Mutations in a minibinder against a bacterial HEPN domain-containing protein

Target sequence: MAKLAQAWQRSSREDFKVAKSLFDNKHYAYCLFFCHLAVEKALKRIYLLRQQKLPPFVHNLVRIADESGLQLDNALRMDLQELTTFNIKARYEIVKAQFHRQANKSYTQKWPTRSTEILNLLKKAR

Starting binder, 83 residues: MEEKESFLLDYAQLRMQLDEYADDIAEELKKKYGLSDEEYAEFTYKLEELSDEILRKFKSSKPKDISEALEEAEKAIIEFVKQ

Predicted structure:
Amino acid sequence: MAKLAQAWQRSSREDFKVAKSLFDNKHYAYCLFFCHLAVEKALKRIYLLRQQKLPPFVHNLVRIADESGLQLDNALRMDLQELTTFNIKARYEIVKAQFHRQANKSYTQKWPTRSTEILNLLKKAR
Amino acid sequence: MEEKESFLLDYAQLRMQLDEYADDIAEELKKKYGLSDEEYAEFTYKLEELSDEILRKFKSSKPKDISEALEEAEKAIIEFVKQ
């Protein structure tokens, strides 16, 4: 249990470093995908620590947070809902090209910052 | 450097492909073997551990041909599933 929680914390940090590098290199859709991955692993760590069992294997961040026992305000819930879509949109062939076009600098630039705020919040929530 | 930028994109593509492989395989096996929710979770987190190992090897070796890395990853995941 403790080793897995540490592994998720480390992997979350690594994924977020990759997300920031992808943003700096103008790979915005991949940046958004990795923002989701970083937050997902942070939430899975919280779930594990609070529930003392493996979280569900899903990409839905709101579900992981709710089932972990975290109380989400509306702003955080909406952010987690939008972050969840980045995993789905990046992967599906039909919408993938559209997502890469929609994920421009203007849309994407808030998400590294917002993900930083979310990750810091989750770090405190233990 | 453009080499670092190419590697970054290759790493991101591999990570995404491994994520897709894990999802597809986990769902196929859940249906095929009737896994309980707990068996499903335990199996899928072992797949995640394998994926992390593959990514670490890719990161350390830094191959220039991502196609070879993707084929090796697919083979490793298939062999893991056969256990």

The site on the target combined a helical surface with neighboring loops. Target V18, L22, Y30, F33, F34, L37 and A90 formed a largely hydrophobic patch, bordered by polar D15, S21, N25, H27, K41, H59 and R91. Helix 1 of the starting binder lay across this patch. Helix 2 met target W8, K44 and the loop running from L54 to F57. Every structure and binding outcome described here was computed, and none was measured. Each variant was made from, and compared with, the best design so far, called the template. All mutations were in the binder.

Variant 1. With T44→G in place, the binder was predicted to outbind the starting design. Binder T44, in helix 2, had rested against target F57, whereas glycine only grazed that ring. Binder E48 also came near the like-charged target E40. Neither change was an obvious benefit, but removing the branched side chain may have let helix 2 settle more comfortably against the target loop. T44→G was carried into the template.

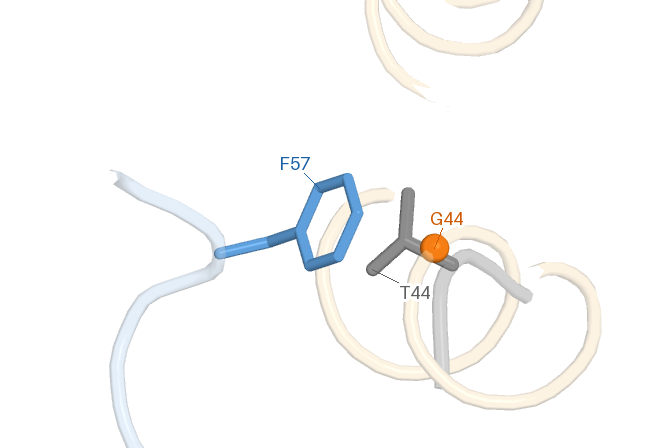
T44→G beside target F57, with the old side chain in gray, the new one in orange and target residues in blue. The close-ups each come from a single predicted structure, whose polar contacts are dashed; the text goes by what most predictions agree on, which may be fewer bonds.

Variant 2. With Q13→F and G44→V in place, the target was engaged less well in the model than by the template. Binder Q13, in helix 1, had packed against target Y30, but phenylalanine hardly reached it. Valine at 44 restored contact with target F57 and added target L4. Elsewhere, binder E5 gained a hydrogen bond to target H27, while binder Y11 lost its packing on target F34. The weaker contacts along the hydrophobic patch, the returning bulk at 44, or both could have been responsible. The template was unchanged.

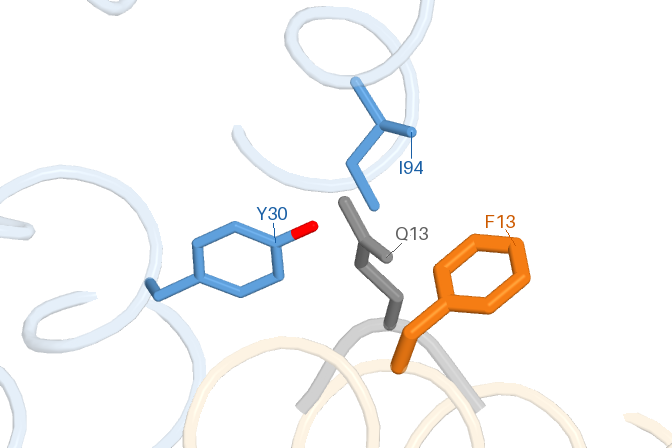
Q13→F, shown with target Y30 and I94.

Variant 3. A pair spanning helices 1 and 2, R15→Y and Y45→V, left predicted binding about as it was. Binder R15 had packed on target F34 and L37 while sitting near the positive target K41. Tyrosine kept the packing, removed that charge opposition and hydrogen-bonded to target D15 and K41. Binder Y45 had been wedged among target W8, K44 and L54 through F57, with hydrogen bonds to K44 and the backbone of P55 and P56. Valine reached only target L4 and L54, although binder A41 now packed on L54 too and binder E48 formed a salt bridge with target K44. Gains at 15 may have offset losses at 45, but the pair could not establish that. Neither mutation was kept.

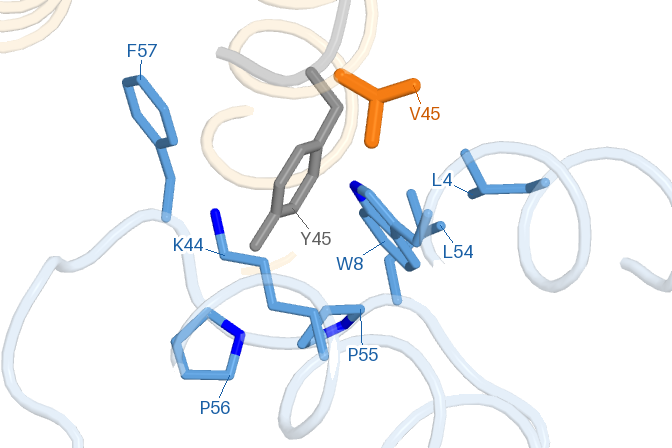
Y45→V, shown with target L4, W8, K44 and the L54 to F57 loop.

Variant 4. Swapping in D23→E and Y45→S gave a weaker predicted binder. Binder D23, in helix 1, had a hydrogen bond to target H59 and a salt bridge with target R91. The longer glutamate preserved both but no longer packed on H59. Serine at 45 retained only target L54 from the tyrosine's broad network. New salt bridges, from binder R15 to target D15 and from binder E48 to target K44, were apparently insufficient compensation. Losing the aromatic ring was the larger structural change and a plausible cause, though it was not isolated. The template stood.

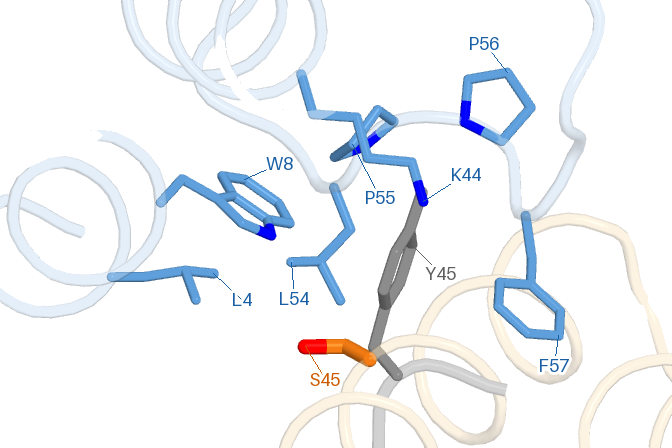
Y45→S, shown with target L4, W8, K44 and the L54 to F57 loop.

Variant 5. With R15→K and E74→K in place, the binder appeared in the prediction to outperform the template. Lysine at 15 behaved much like arginine, its hydrocarbon stem lying on target F34 and L37 and its charge still close to target K41. Position 74, in helix 3, had no steady target contact as either residue. Binder D19 lost its packing on target F33. These contacts did not explain the gain, and neither mutation could be credited alone. Both joined G44 in the template.

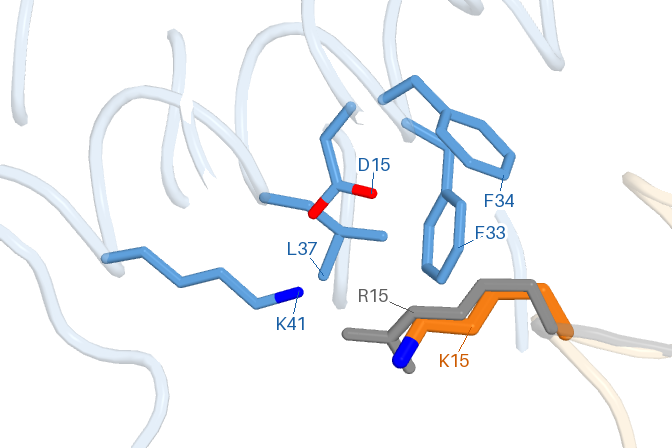
R15→K, shown with target D15, F33, F34, L37 and K41.

Variant 6. With E42→P and Y45→A in place, the modelled binder held the target less well than the template did. Proline at 42 still packed on target L54, as glutamate had, but alanine at 45 made no steady contact, giving up all the tyrosine's packing and hydrogen bonds. Some contacts appeared elsewhere: binder D19 with target F33, binder A26 with target F57, and binder D37 with target P56. Proline lacks the backbone NH needed for regular helical hydrogen bonding, so distortion of helix 2 may have added to the cost of removing the tyrosine. Both mutations were dropped.

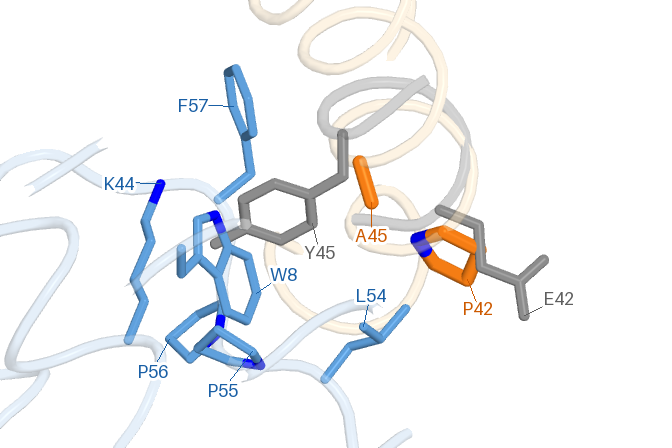
Y45→A and E42→P, shown with target W8, K44 and the L54 to F57 loop.

Variant 7. Two alanine replacements, A12→F and A41→W, greatly weakened predicted binding. Binder A12 had nestled among target L22, Y30 and F34, while binder A41 had lightly brushed target L54, P55 and F57. The variant could not be placed on the target with confidence, so its new contacts could not be read. A large ring probably did not fit where a methyl group had already met three target side chains, although the tryptophan could also have obstructed helix 2. The template kept both alanines.

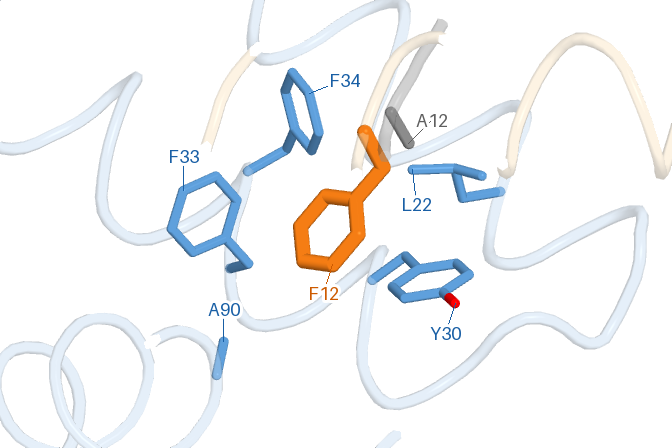
A12→F, shown with target L22, Y30, F33, F34 and A90.

Variant 8. Swapping in L9→S and K15→W left the binder far weaker by prediction. Binder L9 had packed against target H27 and Y30, and the small, polar serine scarcely contacted either. Tryptophan at 15 covered target F33 as well as F34 and L37 and removed the like-charge pairing with target K41. Binder D19 also formed a salt bridge with target R91. The lost leucine packing was a plausible cause. The bulk of tryptophan may have contributed, but the tyrosine in variant 3 argued against a general intolerance of rings at 15. Neither mutation was retained.

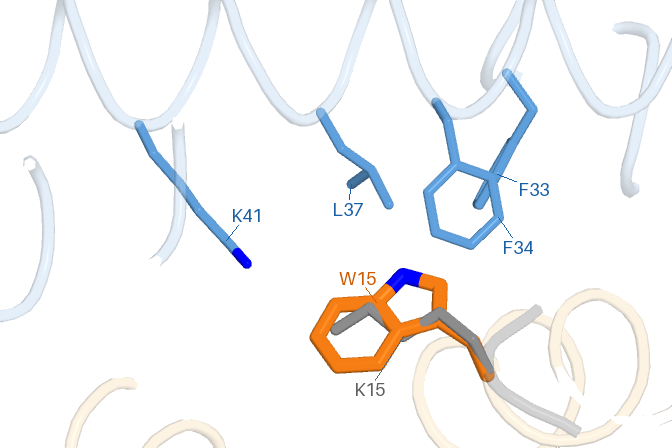
K15→W, shown with target F33, F34, L37 and K41.

Variant 9. With K15→D and E20→W in place, the binder was predicted to underperform the template. Aspartate at 15 kept contact with target F34 but lost L37, and exchanged a positive charge near target K41 for a negative one near target D15. Tryptophan at 20 packed on target A90 and R91, where glutamate had only skimmed R91. The short acid seemed a poor match for a position needing both reach and compatibility with an acidic neighbor, though the tryptophan's share was unknown. The template was unchanged.

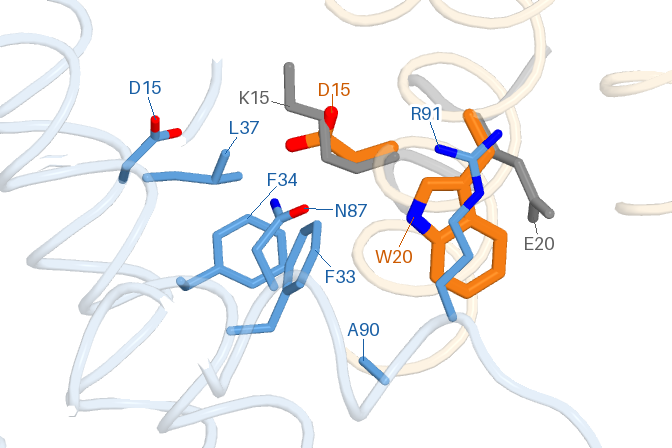
K15→D and E20→W, shown with target D15, F33, F34, L37, N87, A90 and R91.

Variant 10. With Q13→L and E48→W in place, computed engagement of the target was poorer than the template's. In this template, binder Q13 both packed on and hydrogen-bonded to target Y30, and leucine could supply only the packing. Tryptophan at 48 removed the negative charge near target E40 and lay against target W8 and K41. Binder E5 gained a hydrogen bond to target H27. The added contacts brought no net benefit, perhaps because the glutamine's amide mattered or because the tryptophan fitted awkwardly. Both mutations were discarded.

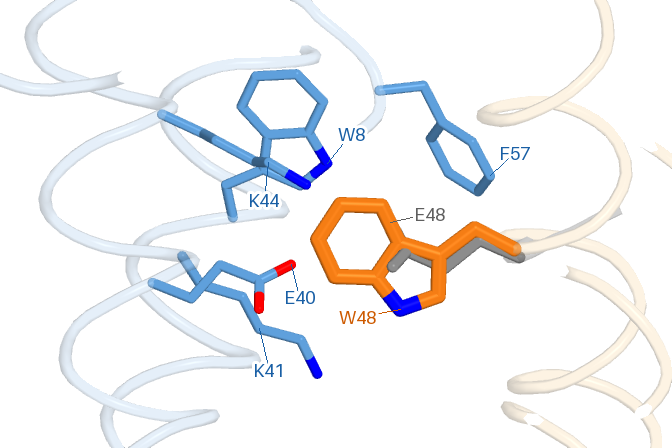
E48→W, shown with target W8, E40, K41, K44 and F57.

Variant 11. A single helix 2 mutation, Y40→L, weakened predicted binding. Binder Y40 had packed against target F57, whereas leucine made only glancing contact. Binder A26 moved into contact with F57 without making up the difference. Because this mutation stood alone, it suggested that hydrophobicity was not enough here, and that the reach and flat face of tyrosine better suited the target's ring. Y40 stayed in the template.

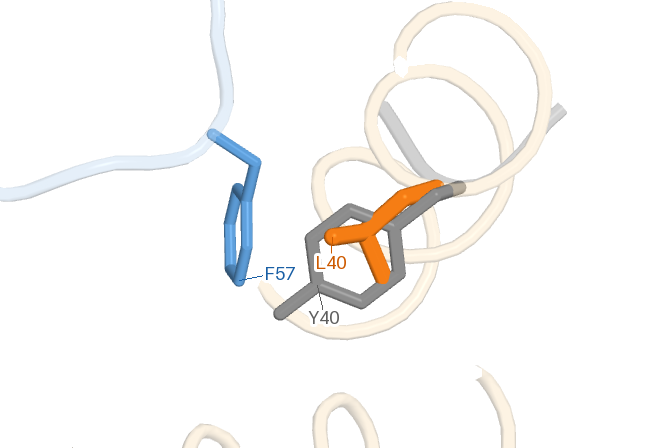
Y40→L, shown with target F57.

Variant 12. Swapping in L8→F and D23→E produced a binder expected to be weaker than the template. Binder L8 had fitted against target S21, L22 and N25, but the larger, more rigid phenylalanine retained only S21. Glutamate at 23 again kept the hydrogen bond to target H59 and the salt bridge with target R91, and this time added packing on H59. The poorer fit at 8 was the more visible defect, although D23→E had now appeared in two weaker variants and could not be cleared. The template stood.

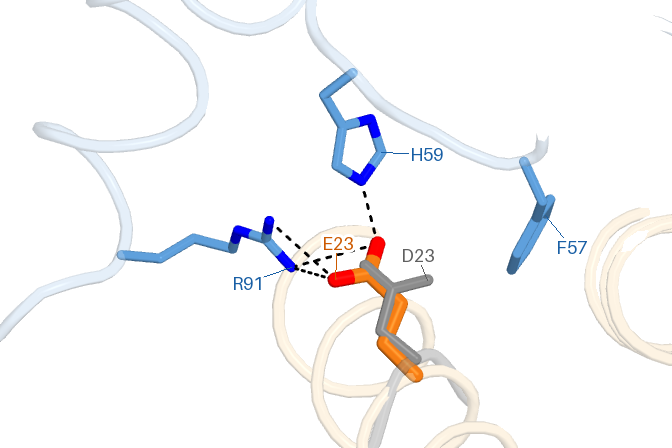
D23→E, shown with target F57, H59 and R91.

Variant 13. With L9→F and D23→N in place, the binder appeared in the model to fall short of the template. Phenylalanine at 9 packed on target H27 and Y30, as leucine had. Asparagine at 23 kept the hydrogen bond to target H59 and packed against it, but the neutral amide could not maintain the salt bridge with target R91. Binder E20 gained packing on R91, while binder Q13 lost its hydrogen bond to target Y30 and binder E42 lost contact with target L54. The missing salt bridge was a reasonable explanation, though the ring at 9 may also have shifted the binder. Neither mutation was kept.

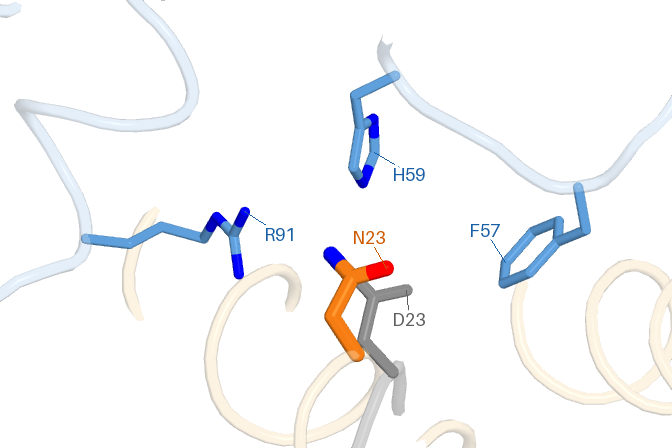
D23→N, shown with target F57, H59 and R91.

Variant 14. With G44→F in place, the target was predicted to be engaged far worse than by the template. Phenylalanine packed on target F57, which glycine had barely reached, so the contact itself looked attractive. However, threonine, valine and phenylalanine had all touched F57 from this position, and each belonged to a design that fared worse than its glycine counterpart. The likely reading was that a side chain here crowded the target loop and hindered the seating of helix 2. G44 was retained.

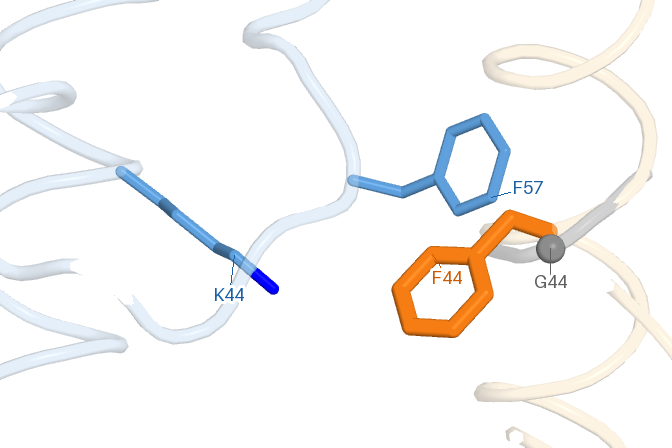
G44→F, shown with target K44 and F57.

Variant 15. A pair in helices 1 and 2, D19→S and I54→L, strengthened predicted binding. Binder D19 had a salt bridge with target R91 in the starting design, but in the template it only brushed target F33, L37 and R91. Serine kept just a light contact with R91. Binder position 54 had no steady target contact before or after. Meanwhile, binder K15 gained a salt bridge with target D15. Removing a poorly paired acid one helical turn away may have freed the lysine for that interaction, though leucine could also have helped through the binder's own packing. Both mutations entered the template.

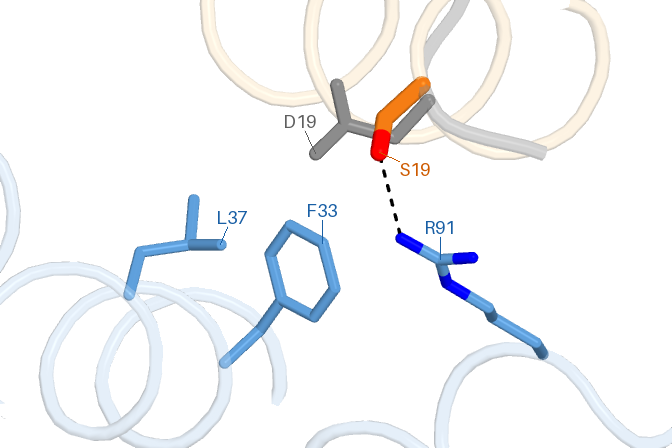
D19→S, shown with target F33, L37 and R91.

Variant 16. Swapping in Q13→K lowered the binder's predicted affinity. Both glutamine and lysine packed on target Y30, and no other contact changed, so the contacts did not account for the loss. Together with the phenylalanine and leucine variants, it hinted that a neutral polar side chain suited this position, although only lysine was tested alone. Q13 remained.

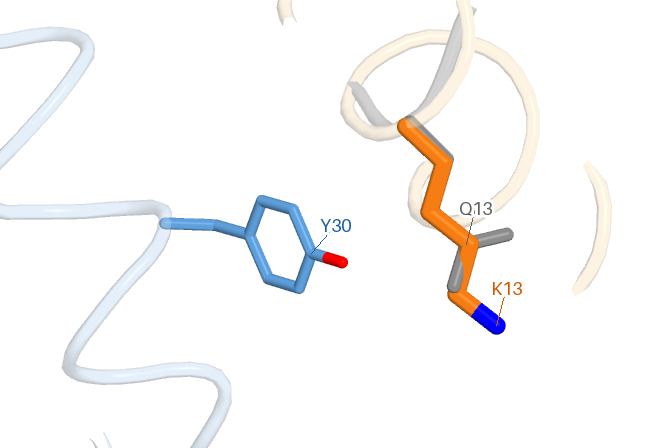
Q13→K, shown with target Y30.

Variant 17. With E5→S and Q13→K in place, the binder was computed to bind less well than the template. Serine at 5, near the start of helix 1, formed a hydrogen bond with target N25, which glutamate had hardly touched. Lysine at 13 again packed on target Y30. Since Q13→K was already unfavorable alone, this showed only that the serine and its new bond did not rescue it. The template was unchanged.

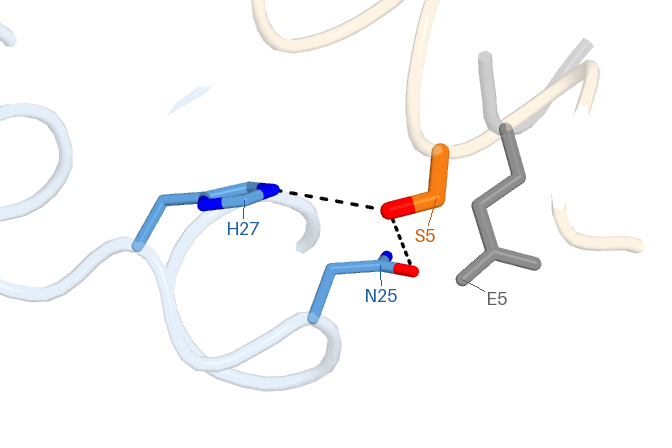
E5→S, shown with target N25 and H27.

Variant 18. Another pair across helices 1 and 2, E20→A and L55→F, sharply weakened predicted binding. Alanine at 20 packed on target R91, which glutamate had contacted only lightly. Binder position 55 made no steady target contact as leucine or phenylalanine. The contacts offered no explanation for so large a loss. Removing a negative charge near R91 or disturbing the binder's fold with a larger ring were both possible causes. Neither mutation was kept.

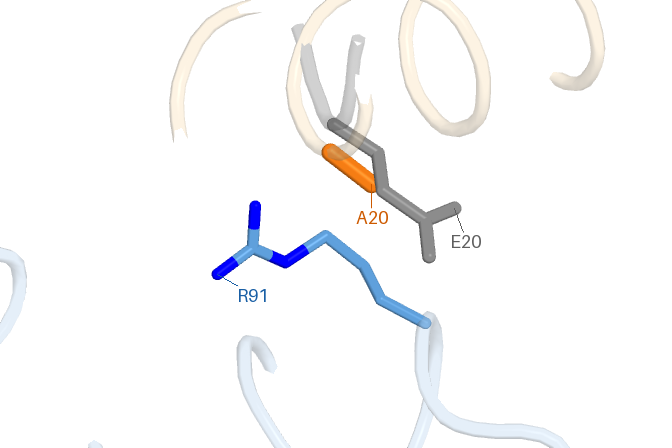
E20→A, shown with target R91.

The best design overall was variant 15, carrying R15→K, D19→S, T44→G, I54→L and E74→K. It was predicted to bind far better than the starting design, with a confidently modelled interface.

Final binder sequence: MEEKESFLLDYAQLKMQLSEYADDIAEELKKKYGLSDEEYAEFGYKLEELSDELLRKFKSSKPKDISEALEEAKKAIIEFVKQ

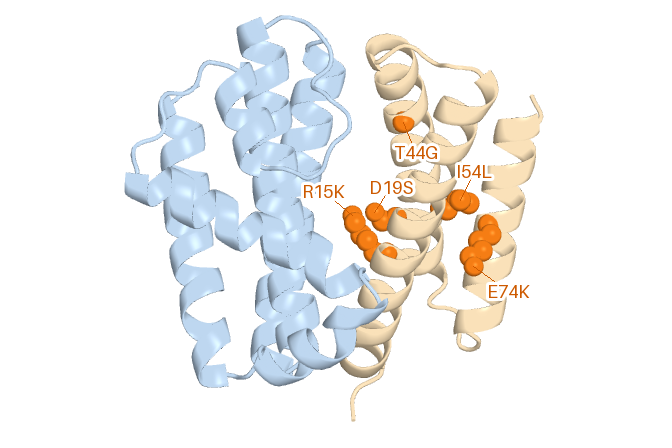
The final complex, with the target in pale blue, the binder in pale orange and side chains that differ from the start as orange spheres.

Along helix 1, the predictions favored a close fit to the target's hydrophobic patch. That meant leucines at binder positions 8 and 9, against target L22 and Y30 respectively, and a small alanine at 12 among target L22, Y30 and F34. Binder Y11 and M16 completed the packing but were never varied. The preferred polar residues were glutamine at 13 beside target Y30, lysine at 15 to lie across target F34 and L37 and reach target D15, and aspartate at 23 to join target H59 and R91. Serine at 19 was favored together with leucine at 54. Most of these preferences came from paired mutations and remained tentative.

Along helix 2, the predictions favored tyrosine at 40 against target F57 and glycine at 44, both supported by single mutations. Tyrosine at 45 made the broadest contacts, spanning target W8, K44 and the L54 to F57 loop, although valine was tolerated there when paired with R15→Y. The changes to avoid, on these predictions, were bulk at 44, leucine at 40 and lysine at 13. With less certainty, they also included large rings at 12 or 41, very small residues at 9 or 45, a short acid at 15, and removal of the acids at 20 or 23 near target R91.